Side-chain changes in a nanobody against 3-hydroxyacyl-CoA dehydrogenase

The target is 3-hydroxyacyl-CoA dehydrogenase from Microbacteriaceae, possibly a single domain of it: MISFPAVVDILDTDQPFTEAQSILESLTLCVLEVLAGVRDLDQVARWVSEDVYHHLMQRVVLSARARQVKGERLIRPTFTIGRTVHSEPVPGVIEGVVIVHGKARTRAVALRLERLETRWRASAINVL

The starting nanobody, numbered sequentially along the chain: EVQLVESGGGLVQAGGSLRLSCAASGSISNAQGMGWYRQAPGKQRVVVASISRRGLIWYSNSVKGRFTISRDNAKNTVYLQMNSLKPEDTAVYYCWLLDRDYEVYWGQGTQVTVSS

Structure prediction before any mutation:
Amino acid sequence: MISFPAVVDILDTDQPFTEAQSILESLTLCVLEVLAGVRDLDQVARWVSEDVYHHLMQRVVLSARARQVKGERLIRPTFTIGRTVHSEPVPGVIEGVVIVHGKARTRAVALRLERLETRWRASAINVL
Amino acid sequence: EVQLVESGGGLVQAGGSLRLSCAASGSISNAQGMGWYRQAPGKQRVVVASISRRGLIWYSNSVKGRFTISRDNAKNTVYLQMNSLKPEDTAVYYCWLLDRDYEVYWGQGTQVTVSS
Repeated sequence: MISFPAVVDILDTDQPFTEAQSILESLTLCVLEVLAGVRDLDQVARWVSEDVYHHLMQRVVLSARARQVKGERLIRPTFTIGRTVHSEPVPGVIEGVVIVHGKARTRAVALRLERLETRWRASAINVL
Repeated sequence: EVQLVESGGGLVQAGGSLRLSCAASGSISNAQGMGWYRQAPGKQRVVVASISRRGLIWYSNSVKGRFTISRDNAKNTVYLQMNSLKPEDTAVYYCWLLDRDYEVYWGQGTQVTVSS
């Protein structure tokens, strides 16, 4: 079972200068759990743009349908963060890729974060 | 548990219009989102439109400007108005609902066939 108090604390904290790598990795894990059906979309809603929110909602619906068609049950995933690379192409924007190793496969998650007052908000998330 | 029943599908000529309805067995006013996806033979499922609880709407590029999603909370129904239909819109259309507890429901689907 993955413990998420530290991940949730990072996303819920008013600490604007948490390392970019920590923010990227925490949000990535939360999003992957949302897509796996084991975390409510609402828990990430304040950290993503309206467009990202809609795309995640759509992915949740399609993933739930795919599990139903295959007769699969919800399984809490285990993930290992492999590598995170990031850059700041302009002030207030972070672009990053987080490599995540799951049990069956490795995935890349591309994120674009934009500064919003005292926190970061994802304006793009692509699970590759 | 919410049951969703789609209606309004059928055979229509290219350039024509159809209005799909999705009636829910219970209140939709607190649903986090509702929408439509479609699946053409041999193709992956594609979400075509969604509407959030607060009325934020999204369309896929393939239907933007031709399709309109709306909801009527008093009738517990979501609609998809499909105009300027093309043969590539031929698919089974499924309504879906993400409820306030983030459980997902979907209907049995309604066939839309657009002849050239």

All structures and binding effects described here are computed predictions, and none has been measured.

With W58F/V104N, the binder is predicted to hold the target far less firmly. In the starting design, its Trp58 in CDR2 lies against target His54 and Gln58, and its Val104 in CDR3 against target Val61 and Ala64. The mutant has no reliable docked position. A smaller ring and a polar amide may both weaken packing, but their effects cannot be separated.

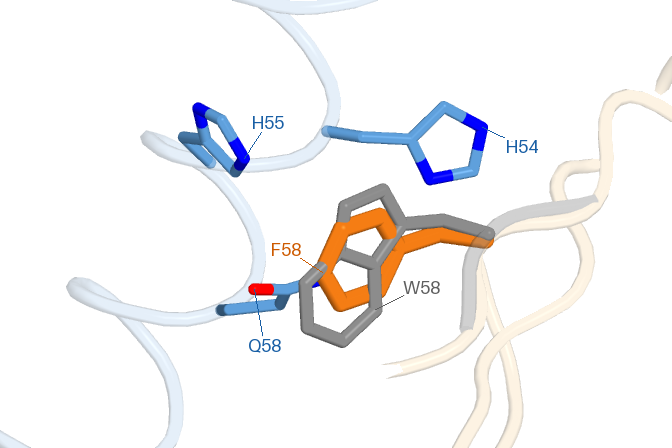
W58F laid onto the earlier pose near target His54, His55 and Gln58, with the old side chain gray, the new one orange and target residues blue. Throughout, dashed lines are the polar contacts of just the one model drawn; some don't hold up in repeat predictions, and the text doesn't count them.

For predicted binding, Q32Y/I57T is beneficial, and this mutant becomes the running best. In CDR1, Gln32 only grazed target Tyr53 and Met57, whereas Tyr32 hydrogen-bonds to target Asp40 and packs along Asp40, Leu41 and Asp42. Binder position 57 stays marginal to target His54. The tyrosine, offering both a broad ring and a hydroxyl, is the likelier contributor, though it is not tested alone.

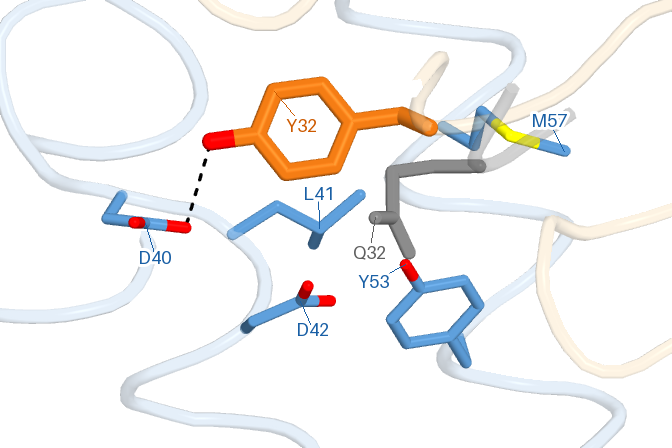
Q32Y with target Asp40, Leu41, Asp42, Tyr53 and Met57.

According to the structural model, W58Q/Y102L greatly decreases binding. In the running best, Tyr102 of CDR3 rests on target Gly37, Arg39 and Val60 and hydrogen-bonds to the backbone of Arg39 and Leu41. Leucine's side chain cannot form such bonds, and glutamine lacks the flat surface that Trp58 lays over target His54, His55 and Gln58. No dependable complex emerges.

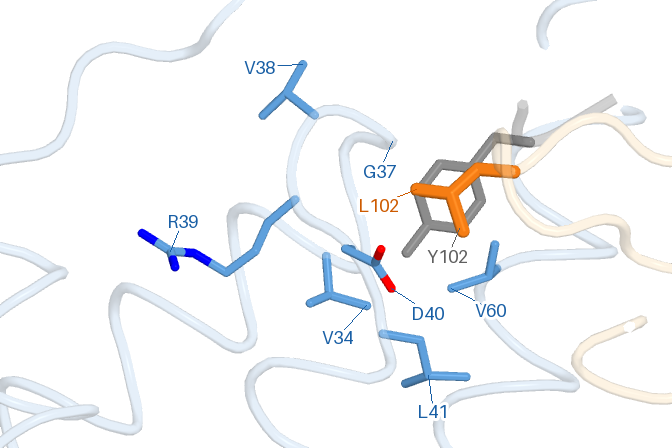
Y102L beside target Val34, Gly37 to Leu41, and Val60.

Y32S/R53Y is, in short, predicted to be much worse. Ser32 makes a backbone hydrogen bond to target Tyr53 but gives up the tyrosine's contacts with Asp40 to Asp42. In CDR2, Tyr53 merely packs on target Asp42, where Arg53 formed a salt bridge. Both changes loosen contact with the same acidic stretch, which plausibly explains the loss.

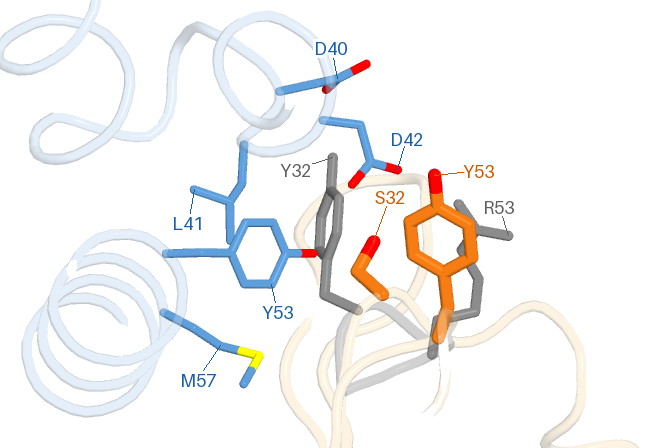
Y32S and R53Y with target Asp40 to Asp42, Tyr53 and Met57.

The I51V/W58Y mutant, modelled in complex with the target, appears to bind about as well as the running best, which is retained. Binder Ile51 only brushed target His54 and Met57, so little is lost when valine makes no steady contact. Tyr58 keeps the packing on target His54 without that on His55 and Gln58, suggesting that a smaller aromatic ring can suffice here.

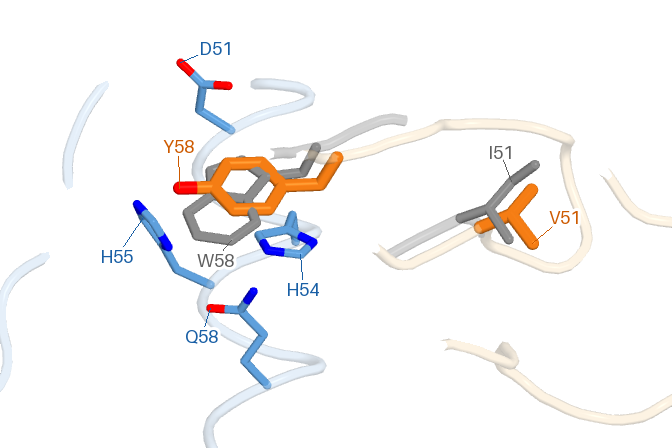
W58Y and I51V with target Asp51, His54, His55 and Gln58.

The computed verdict on L98V/Y102N is a severely impaired binder. Leu98 in CDR3 packed on target Val60 and Val61, while the shorter valine hardly reaches Met57 and Val61. Asn102 retains the hydrogen bond to the backbone of target Arg39 and packs on Asp40, but loses the bond to Leu41. Thinner cover of the hydrophobic helix face is one possible cause.

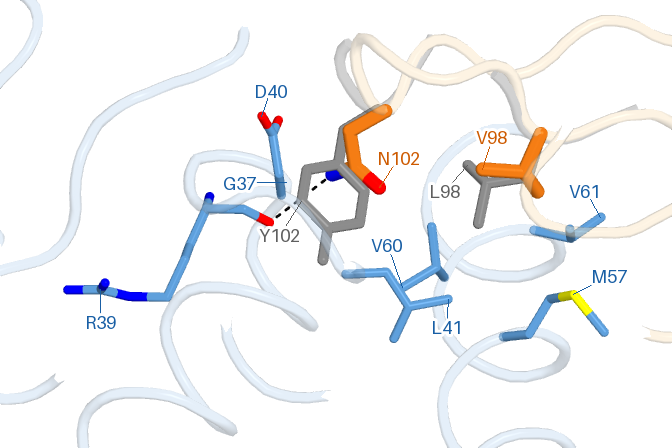
Y102N and L98V, with the old binder laid onto the new pose, near target Gly37, Arg39 to Leu41, Met57, Val60 and Val61.

With G33F/W58Y, the binder is expected to grip the target much more weakly, and the model cannot place it with confidence. Since Tyr58 was tolerated alongside I51V, suspicion falls on Phe33. The original CDR1 glycine sits just within reach of target Met57, where there may be no room for a ring.

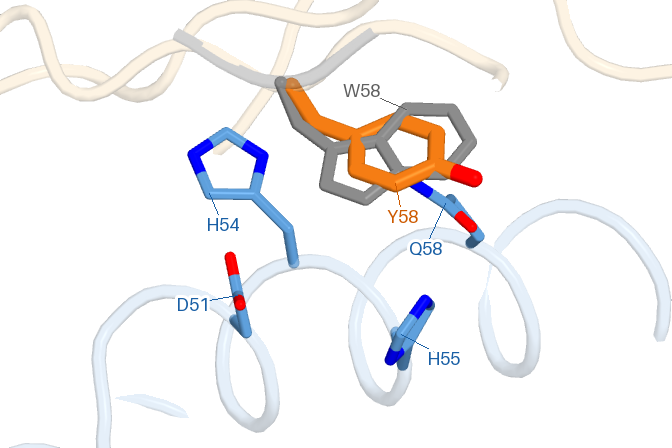
W58Y laid onto the earlier pose near target Asp51, His54, His55 and Gln58.

G33W/R53L is strongly detrimental to predicted binding and likewise yields no trustworthy pose. Tryptophan puts still more bulk at binder position 33, near target Met57, and leucine removes the positive charge that paired with target Asp42. Crowding, the missing salt bridge or both could be responsible.

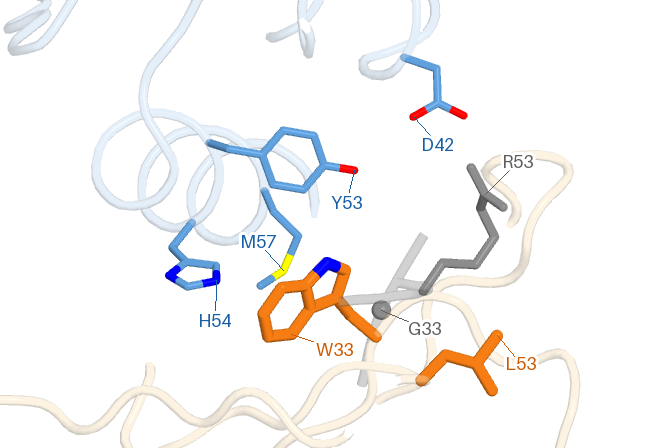
G33W and R53L with target Asp42, Tyr53, His54 and Met57.

In the model, Y32N/T57H decreases binding. Asn32 loses the tyrosine's hydrogen bond and packing at target Asp40 to Asp42 and only skims Tyr53 and Met57, much as the starting glutamine did. Binder His57 remains as peripheral as threonine. This supports the inference that a small amide at position 32 is a poor substitute for the phenolic ring.

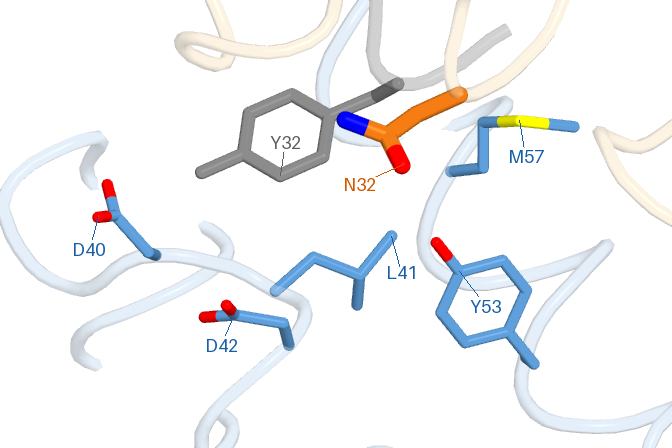
Y32N with target Asp40 to Asp42, Tyr53 and Met57.

The prediction for Y32F/Y102A comes down to much worse. Phe32 still touches target Asp40 but has no hydroxyl to bond with it, and its packing on Leu41 and Asp42 disappears. Ala102 touches only target Gly37 and makes neither backbone hydrogen bond. Together, the changes strip polar attachments from the target's loop, probably at considerable cost.

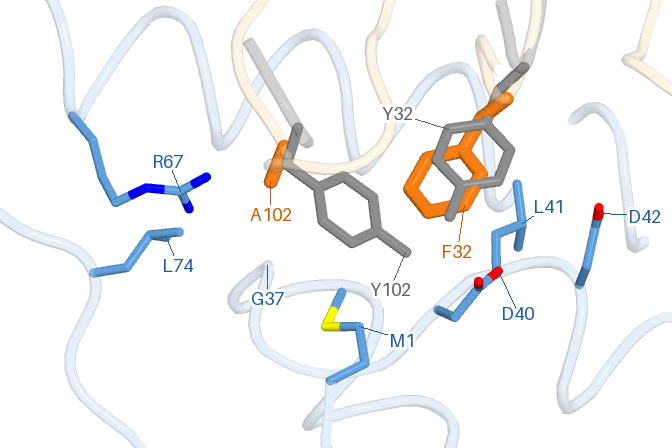
Y102A and Y32F with target Met1, Gly37, Asp40 to Asp42, Arg67 and Leu74.

Modelled with the target, Y102N/V104A seems a stronger binder, and it becomes the running best. Asn102 hydrogen-bonds to the backbone of target Arg39 and Leu41 and packs on Asp40. Ala104 settles on target Val61, whereas valine contacted Ala64, Arg65 and Gln68, and the binder's framework Tyr37 and Arg45 regain contact with target Arg65. Asn102 fared badly alongside L98V, so its value appears to depend on its neighbors: a full-length Leu98 and a small residue at 104 may let CDR3 seat more closely.

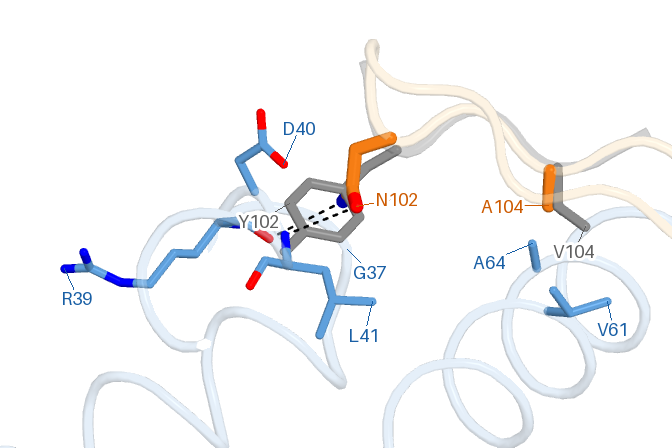
Y102N and V104A, with the old binder laid onto the new pose, near target Gly37, Arg39 to Leu41, Val61 and Ala64.

For W96I/A104K, the predicted verdict is a greatly weakened binder, with no well-defined complex. Trp96 in CDR3 spanned target Met57, Gln58 and Val61, a surface that isoleucine is probably too small to cover. Lysine also brings a long, charged chain to the nonpolar site that Ala104 occupied against target Val61.

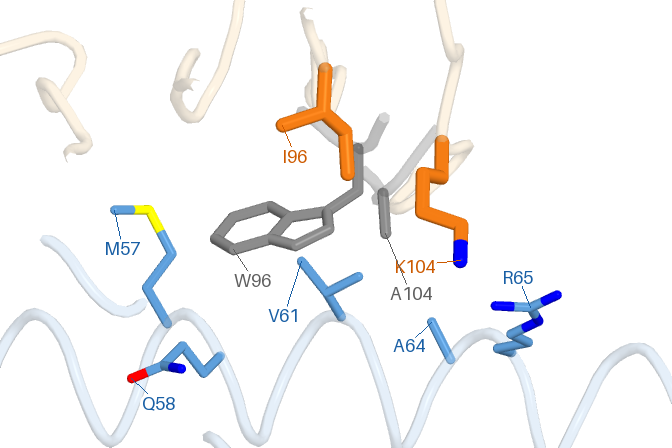
W96I and A104K with target Met57, Gln58, Val61, Ala64 and Arg65.

With Y32H/G33H, the modelled hold on the target is far weaker, and the binder's placement is uncertain. His32 may not reproduce the tyrosine's reach to target Asp40 to Asp42. His33 again substitutes a ring for the glycine near target Met57, consistent with crowding, although each such substitution has come with a second change.

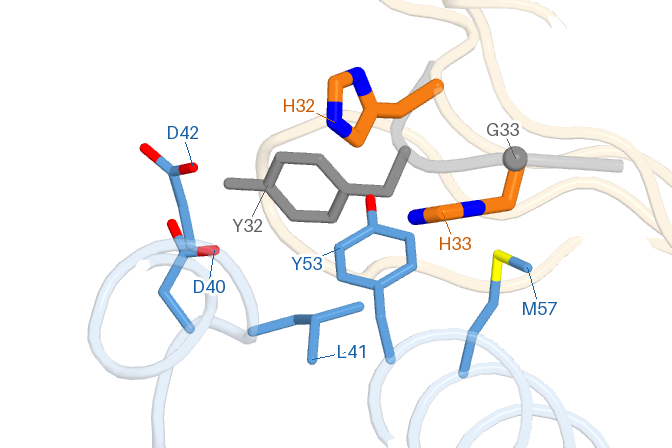
Y32H and G33H laid onto the earlier pose near target Asp40 to Asp42, Tyr53 and Met57.

For expected binding, Y32R/S50N is highly detrimental. Arg32 forms salt bridges with target Asp40 and Asp42 but loses the packing on Asp40 and Leu41. In CDR2, Asn50 keeps serine's hydrogen bond to target His54 and drops the one to Gln58, while binder Ser52 and Arg54 both let go of target Glu50. The larger residue at 50 may displace CDR2, and the new charge pairs do not compensate.

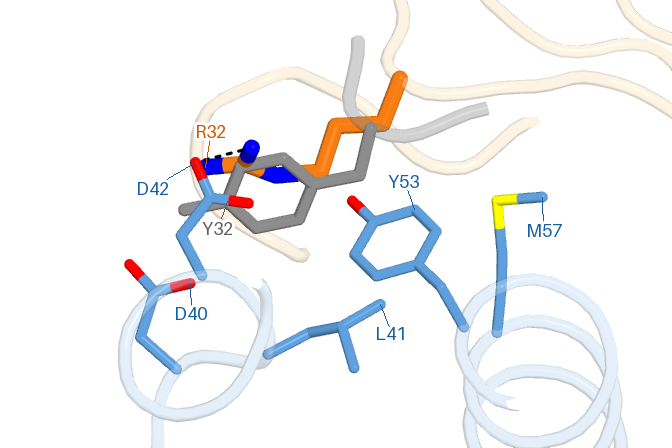
Y32R with target Asp40 to Asp42, Tyr53 and Met57.

According to the model, I51E/A104Y sharply decreases binding. Tyr104 touches more of the target than alanine did, covering Val60, Val61 and Ala64, but binder Tyr32, Trp96 and Leu98 lose packing on target Leu41, Gln58 and Met57, respectively. The ring may prop the surfaces apart. Glu51 scarcely meets the target, so any harm from it may lie in placing a charge at a position that usually faces the nanobody's core.

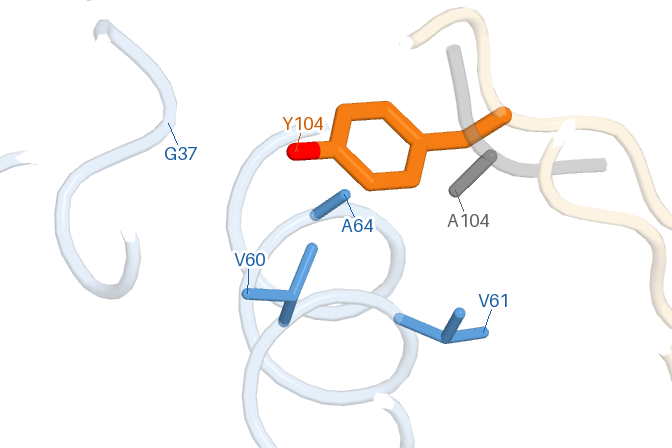
A104Y with target Gly37, Val60, Val61 and Ala64.

In a word, the prediction for R54K/L56S is better, and this mutant becomes the running best. Lys54 preserves arginine's salt bridge with target Glu50. Ser56 keeps leucine's packing on Glu50 and its backbone bond to target His54, and adds hydrogen bonds to both residues. A hydroxyl plausibly suits this polar site better than a hydrocarbon, although the changes are not separated. Binder Asp101 and Asn102 also gain hydrogen bonds to target Asp40 and Val34, respectively.

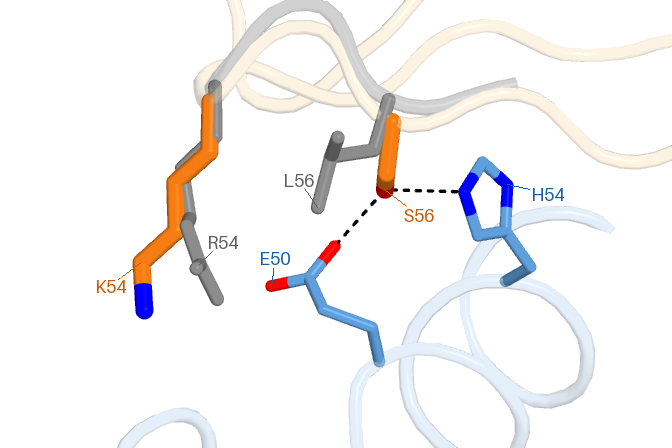
L56S and R54K with target Glu50 and His54.

The R53Q/L98S mutant, modelled with the target, appears to be a far weaker binder and finds no convincing pose. Neutral glutamine cannot replace the salt bridge from binder Arg53 to target Asp42. Serine is small and polar where Leu98 covered target Met57, Val60 and Val61. Either loss would fit the earlier results at these positions.

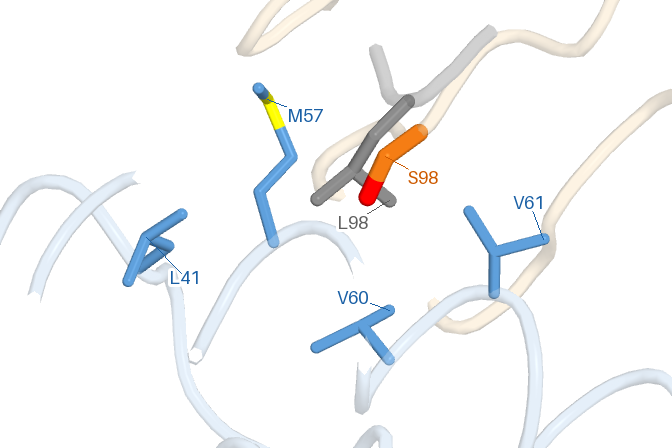
L98S with target Leu41, Met57, Val60 and Val61.

On S56D/T57S, the computed verdict is an impaired binder. Asp56 loses serine's added hydrogen bonds and sets a negative charge beside target Glu50, and binder Ser52 loses its own bond to that glutamate. Ser57, like threonine, is only at the fringe of target His54, so charge repulsion is the likelier explanation.

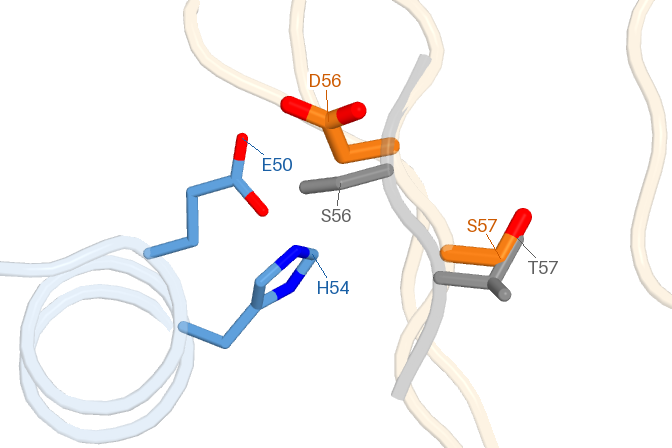
S56D and T57S with target Glu50 and His54.

The best design overall carries Q32Y/R54K/L56S/I57T/Y102N/V104A and is predicted to bind far better than the start, with a confidently modelled interface. Its sequence is: EVQLVESGGGLVQAGGSLRLSCAASGSISNAYGMGWYRQAPGKQRVVVASISRKGSTWYSNSVKGRFTISRDNAKNTVYLQMNSLKPEDTAVYYCWLLDRDNEAYWGQGTQVTVSS

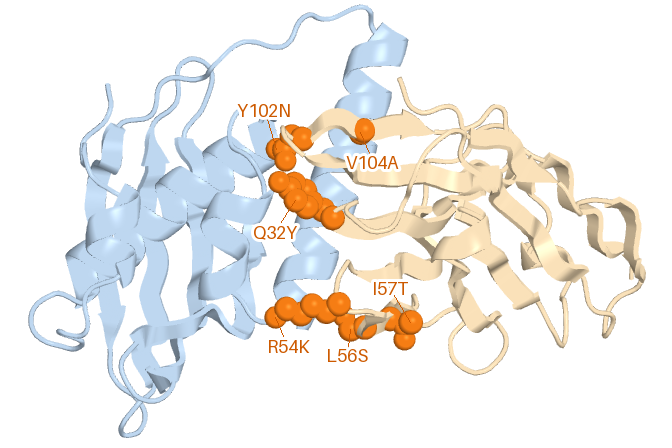
The whole final complex, with the target pale blue, the binder pale orange and the side chains that differ from the start as orange spheres.

The predictions favor a binder that covers the target's hydrophobic helix face and makes polar contacts on either side of it. Against target Met57, Val60 and Val61, they favor a large aromatic at binder position 96, leucine at 98 and a small nonpolar residue at 104. The binder's framework Tyr37, Arg45, Val47 and Trp106, never varied, extend this cover toward target Leu62, Arg65 and Gln68.

Around target Arg39 to Asp42, the preferred binder residues are tyrosine at 32, arginine at 53 and a side chain at 102 that can bond to exposed backbone, with asparagine favored in the company of Leu98 and Ala104. Around target Glu50, His54 and Gln58, they are serines at 50, 52 and 56, a positive charge at 54 and tryptophan or tyrosine at 58.

The predictions argue against rings at binder position 33, bulky or charged residues at 104, smaller side chains at 96 and 98, loss of the charge at 53, and an acid facing target Glu50. Because every mutant combines two changes, these single-position preferences remain inferences.